Client: How does a binder grip a surface where exposed hydrophobic side chains and loop backbone sit beside helices rich in acidic residues? That is the problem at this site on a bacterial DUF1896 family protein.

The target sequence: MKHNIELPEADFFQVYLRGHLIDHHFPQRNNKNFIETRSDDAYDTFVSARLEGKPVPIARELAMRTLLAGLYVSRYDIIYNVVEENLWLCLPPEYMPDFAVHLLGQKPVSDILDRYEVNGDFLDRETHQPMLTELLGTITEILDGYGL

The starting minibinder: MSDDIEILSRDLKEFLKEAKEEYERKRREIARLAKNGGSPEEIEEAFEELNEFRKEARKEFKKIVRAAAEAVREEREDD

Consultant: The binder has two helices. The first meets target Trp88, while the second runs from target Leu89 along the helix bearing Thr133, Glu134 and Asp144. The binder ends at residue 79, so every higher number belongs to the target. All structures and binding effects here come from computation, not experiment.

Client: The first trial pairs L16K with E60I. Binder Leu16 rests against target Asn86 and Trp88, while Glu60 has no lasting contact. Does the pair help or hurt?

Consultant: It helps, by prediction, and this becomes the working design. Lys16 hydrogen-bonds to Asn86, Ile60 stays off the target, and binder Ala19 loses touch with Trp88. A polar partner may suit Asn86, but the two mutations' effects cannot be separated.

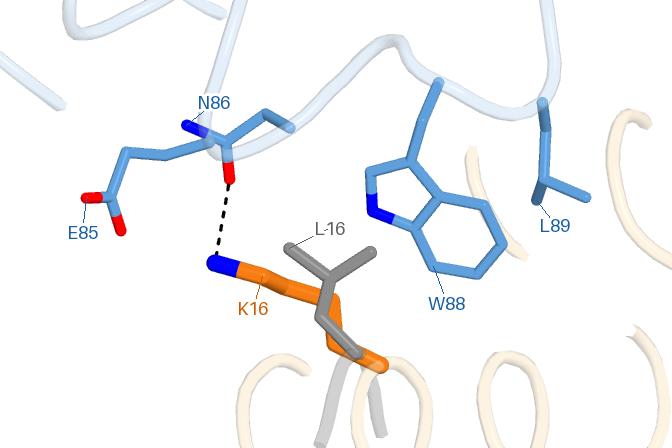
L16K near target Asn86 and Trp88, with the old side chain gray, the new one orange and target residues blue. Throughout, dashed lines are the polar contacts of just the one model drawn; only those that persist from model to model count as bonds in the text.

Client: Binder Ala69 only grazes target Thr133 and Gly137. Give me a call on A69Y: keep, cut, or indifferent?

Consultant: Cut; predicted binding worsens. Tyr69 lies against Glu134 and Gly137 and hydrogen-bonds to Thr138. Despite those contacts, the ring may be too bulky where the helices approach each other.

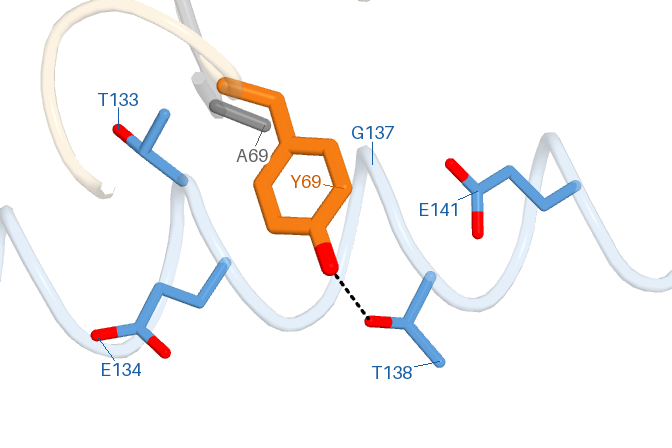
A69Y near target Glu134, Gly137 and Thr138.

Client: Neighboring Ala68 just brushes target Thr133. If A68H went into the binder, would the complex be more or less stable?

Consultant: More stable in the model, so it joins the working design. His68 settles against Thr133, probably filling space that alanine's methyl group cannot reach.

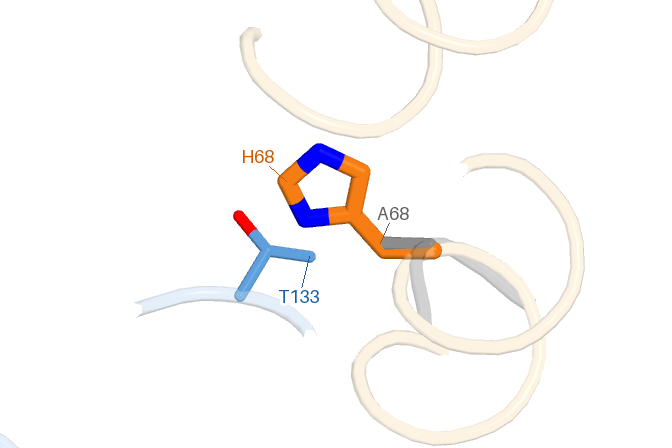
A68H beside target Thr133.

Client: Binder Phe61 contacts target Asn86 and Leu87. Arg76 forms a salt bridge with Glu134 and lies against the like-charged Arg115. Does F61K with R76K help or hurt?

Consultant: It hurts predicted binding badly. Lys61 hydrogen-bonds to the Asn86 backbone, while Lys76 meets Tyr116 and forms no bridge to Glu134. Binder Lys62 also loses its backbone bond to Leu148, though Val65 and Arg66 gain contacts. Either a charge in hydrophobic surroundings or the missing bridge could be responsible.

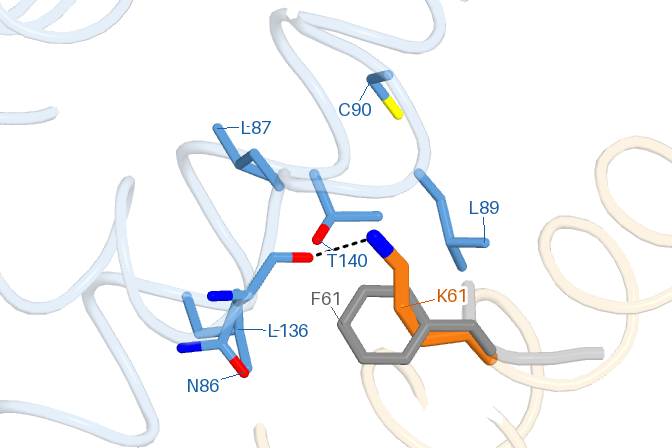
F61K among target Asn86, Leu87, Leu89 and Leu136.

Client: Binder Arg58 touches target Leu89 and Cys90 and bonds to the Leu89 backbone. Phe61 meets Asn86 and Leu87, and Val72 covers Pro130, Thr133 and Glu134. Your call on R58M, F61Q and V72I together?

Consultant: Cut; computed binding weakens. Met58 keeps the packing without the hydrogen bond, Gln61 bonds to the Asn86 backbone, and Ile72 retains valine's partners. Binder Ala57 leaves Leu89. The lost bond or the polarity at 61 may explain the decline.

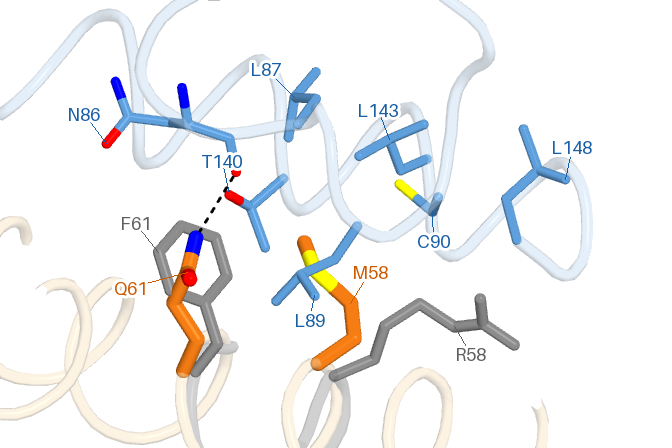
R58M and F61Q near target Asn86, Leu87, Leu89 and Cys90.

Client: Binder Ala57 touches target Leu89, Arg66 pairs with Asp144, and Val72 sits on the Pro130 patch. With A57L, R66S and V72W, would the complex be more or less stable?

Consultant: Far less stable, by prediction. The binder cannot be placed reliably, so its new contacts are unknown. Serine cannot replace the salt bridge, and tryptophan may overcrowd the patch, but neither mutation is tested alone.

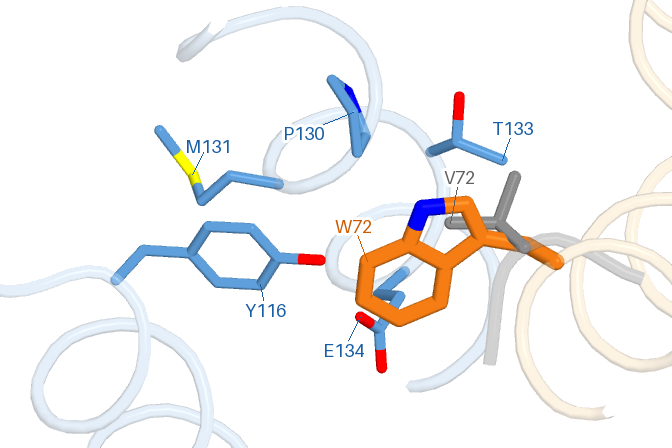
V72W, laid onto the earlier design's pose, near target Pro130, Thr133 and Glu134.

Client: Binder Lys20 leans on target Trp88 and Phe61 on Asn86 and Leu87, while Arg73 skims Glu134 and Glu141. Do K20R, F61Y and R73M help or hurt?

Consultant: They hurt severely in the model, leaving no trustworthy bound arrangement. A hydroxyl at 61 could be costly to bury, and methionine removes a positive charge near target acids. There are no contacts to confirm either idea.

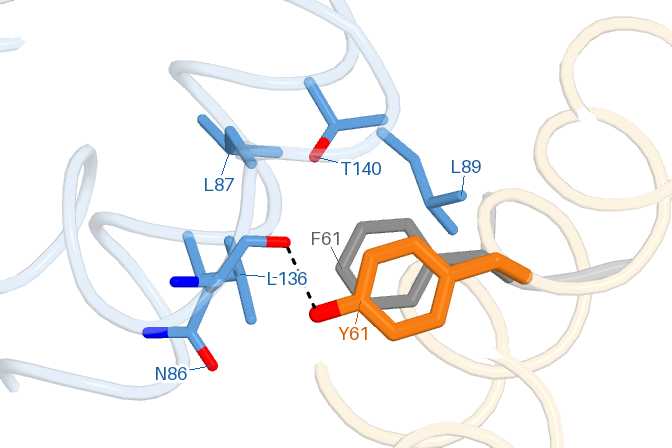
F61Y near target Asn86, Leu87 and Leu89.

Client: Binder Tyr23 lies against target Trp88. Keep, cut, or indifferent on Y23F?

Consultant: Indifferent; predicted binding is about flat, and tyrosine stays. Phe23 also meets Trp88, suggesting that the ring matters more than its hydroxyl.

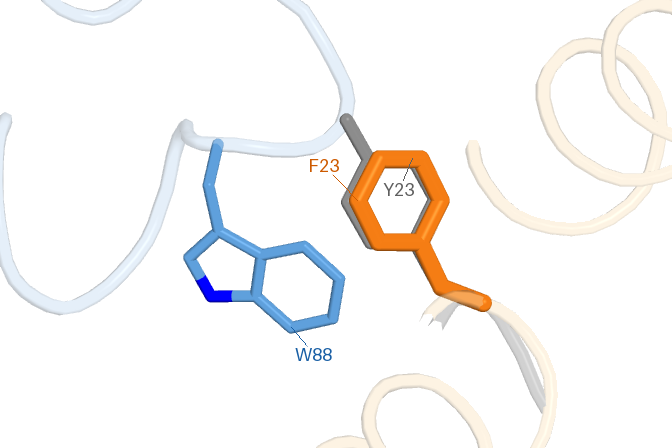
Y23F beside target Trp88.

Client: Binder Val65 contacts target Leu136, and Val72 contacts Pro130, Thr133 and Glu134. Would V65T with V72W make the complex more or less stable?

Consultant: Much less stable, as computed, with no dependable placement. Threonine brings a hydroxyl to a hydrophobic contact. Both trials containing Trp72 fare poorly, which casts suspicion on its bulk without isolating it.

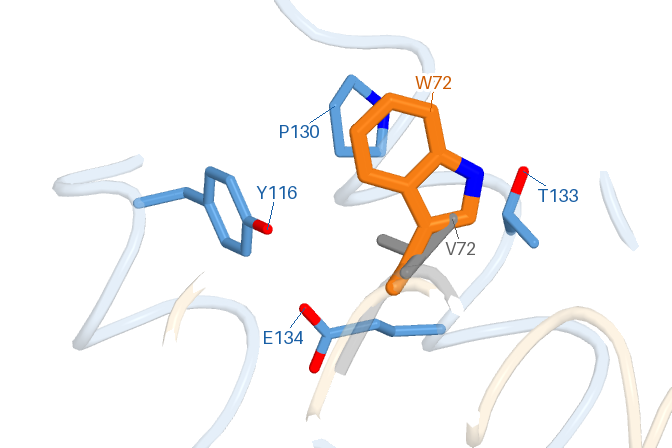
V72W near target Tyr116, Pro130, Thr133 and Glu134.

Client: Binder Arg58 holds the target's Leu89 backbone and touches Cys90, while Val65 meets Leu136. Does R58L with V65L help or hurt?

Consultant: It hurts greatly, according to the prediction, and the bound geometry becomes uncertain. Leu58 cannot make arginine's hydrogen bond, and Leu65 may be too long for valine's space. Added hydrophobic surface is apparently not enough.

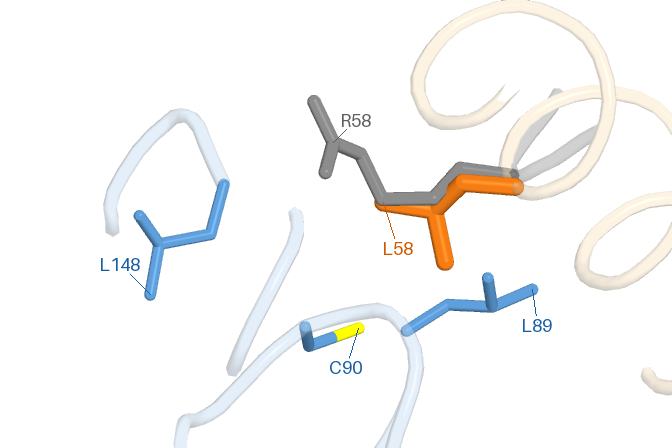
R58L near target Leu89, Cys90 and Leu148.

Client: Binder Glu56 has no regular target partner, Ala57 touches Leu89, and Phe61 meets Asn86 and Leu87. Give me a call on E56P, A57R and F61L.

Consultant: Keep; predicted binding improves, and all three enter the working design. Pro56 stays off the target, Arg57 only grazes Leu89, and Leu61 rests against it. On the first helix, Phe15 gains packing with Leu89, Lys16 with Asn86 and Ala19 with Trp88, while Arg58 on the second loses its backbone bond. The smaller leucine, or a proline-induced bend, may let the binder reseat around the loop, but no single mutation earns the credit.

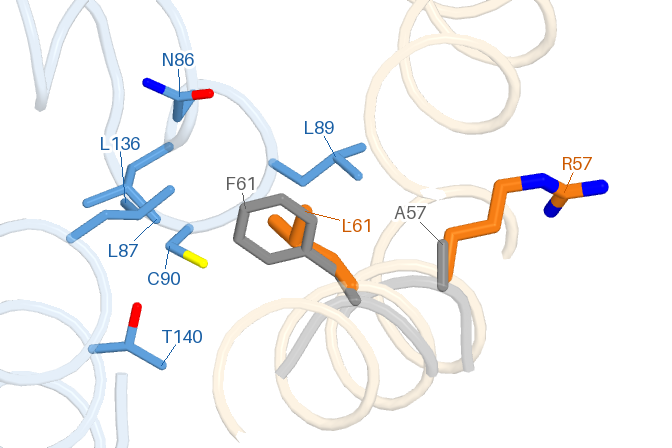
F61L and A57R near target Asn86, Leu87, Leu89 and Cys90.

Client: Binder Phe15 now touches target Leu89. If F15S went in, would the complex be more or less stable?

Consultant: Far less stable in the model, with no convincing docked position. Small, polar serine probably leaves Leu89 poorly covered and may also loosen the binder's own core.

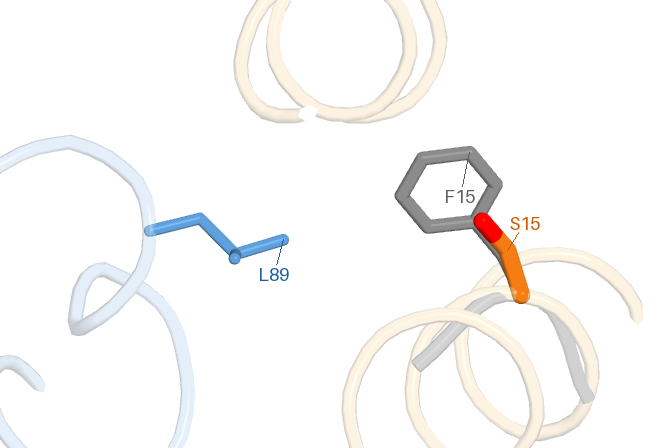
F15S beside target Leu89.

Client: Binder Glu48, on the second helix, has no consistent contact with the target. Does E48D help or hurt?

Consultant: Neither, by prediction, so glutamate stays. Asp48 also lies off the interface and keeps the same charge, which likely explains the tolerance.

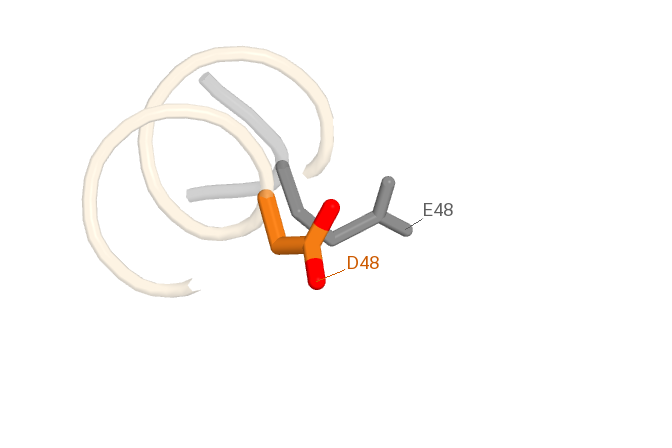
E48D, with no target residue close enough to be drawn.

Client: In the working design, Arg27 touches target Pro93 and forms a salt bridge with Glu94, while Ala69 now sits against Thr133. Keep, cut, or indifferent on R27K with A69Y?

Consultant: Cut; modelled binding worsens sharply. Lys27 loses the bridge and scarcely reaches Pro93, Tyr69 meets Glu134 and Gly137, and binder Val72 leaves Pro130. Arg54 and Arg58 gain bonds to the target's loop backbone, without rescuing the design. The lost bridge may compound the cost of tyrosine.

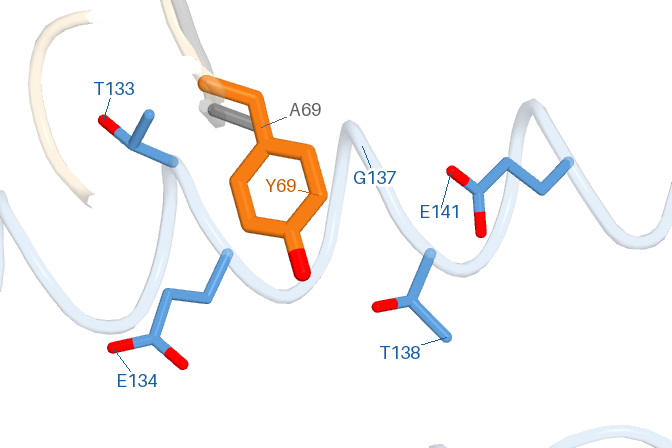
A69Y near target Thr133, Glu134 and Gly137.

Client: Binder Tyr23 now bonds to the backbone of target Trp88 as well as resting on it. Lys26 has no settled partner, and Ala69 meets Thr133. Would Y23F, K26Y and A69Y make the complex more or less stable?

Consultant: Much less stable, as predicted. Phe23 keeps the packing but loses the bond, Tyr26 stays off the target, and Tyr69 again meets Glu134 and Gly137. The same arginine bonds to the loop appear, while binder Arg76 stops resting on Arg115. Tyr69 is a likely contributor, but the contacts do not explain the size of the drop.

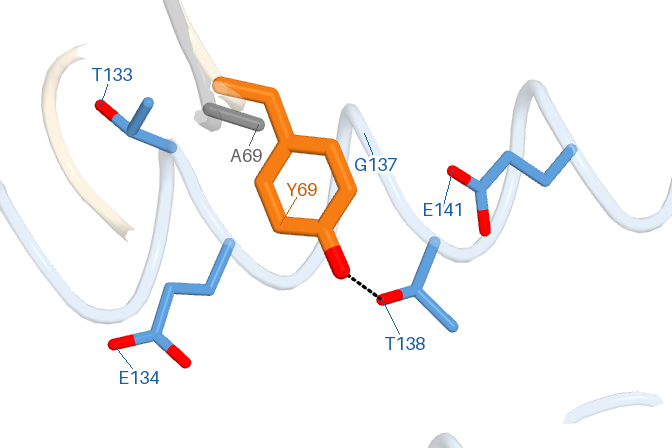
A69Y alongside target Glu134, Gly137 and Glu141.

Client: Binder Arg54 lies along target Leu89 and bonds to its backbone, and Ala69 still touches Thr133. Does R54K with A69Y help or hurt?

Consultant: It hurts computed binding. Lys54 keeps the packing without the bond, while Arg58 picks up a bond to that backbone. Tyr69 again lies on Glu134 and Gly137. Since A69Y is unfavorable alone, lysine's share is unclear.

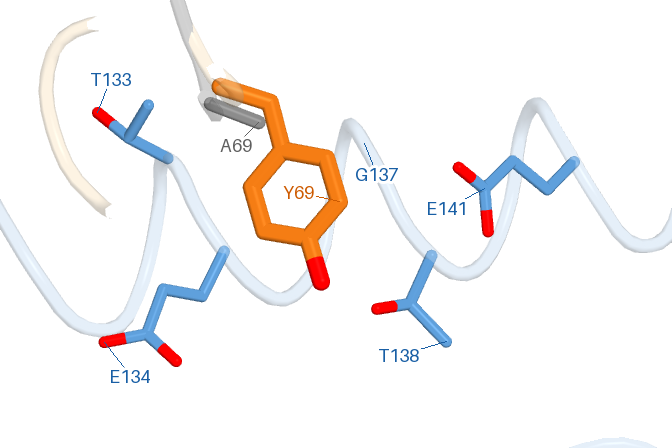
A69Y with target Thr133, Glu134, Gly137 and Thr138.

Client: Binder Tyr23 has its ring contact and backbone bond with target Trp88, and His68 touches Thr133. Your call on Y23F with H68L?

Consultant: Indifferent; expected binding is roughly level, so neither is adopted. Phe23 loses the bond but touches both Trp88 and Leu89, and Leu68 still meets Thr133. Packing seems to be the main job at both positions, though opposing effects could cancel.

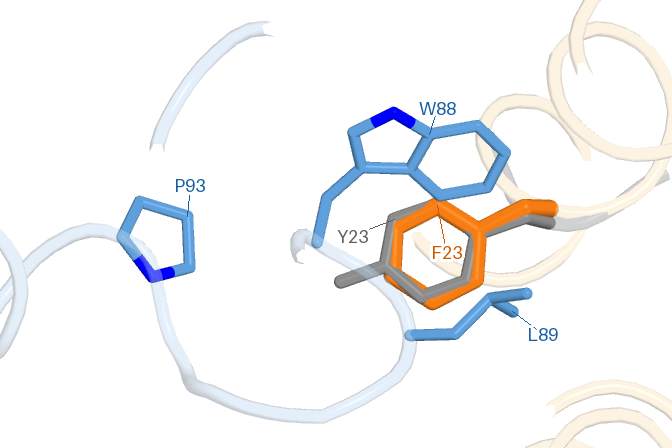
Y23F near target Trp88, Leu89 and Pro93.

Client: Which design comes out best overall?

Consultant: The one carrying L16K, E56P, A57R, E60I, F61L and A68H. It is predicted to bind far better than the start, and its interface is modelled with confidence.

Its sequence: MSDDIEILSRDLKEFKKEAKEEYERKRREIARLAKNGGSPEEIEEAFEELNEFRKPRRKILKKIVRAHAEAVREEREDD

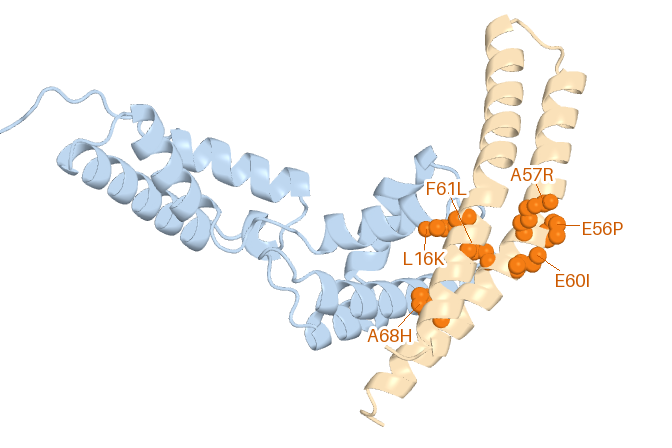
The final complex, with the target pale blue, the binder pale orange and side chains that differ from the start as orange spheres.

Client: So what does this target want from a binder?

Consultant: The predictions favor a nonpolar cradle for the target's loop: binder Phe15 and Leu61 against Leu89, with Ala19, the Lys20 chain and an aromatic ring at 23 against Trp88. Hydrogen-bond donors line the edge, Lys16 reaching Asn86 and Arg54 the Leu89 backbone.

Along the target's helix, they favor compact side chains at binder Val65, Ala69 and Val72, and something longer than alanine at 68 to reach Thr133. Positive residues answer the target's acids: Arg27 for Glu94, Lys62 and Arg66 for Asp144, and Arg73 and Arg76 for Glu134.

The clearest things to avoid are serine at 15 and tyrosine at 69, each predicted to weaken binding on its own. With less certainty, because those mutations come in groups, the predictions also disfavor polar groups at 61, tryptophan at 72, threonine or leucine at 65, nonpolar replacements for Arg58, and giving up the salt bridges.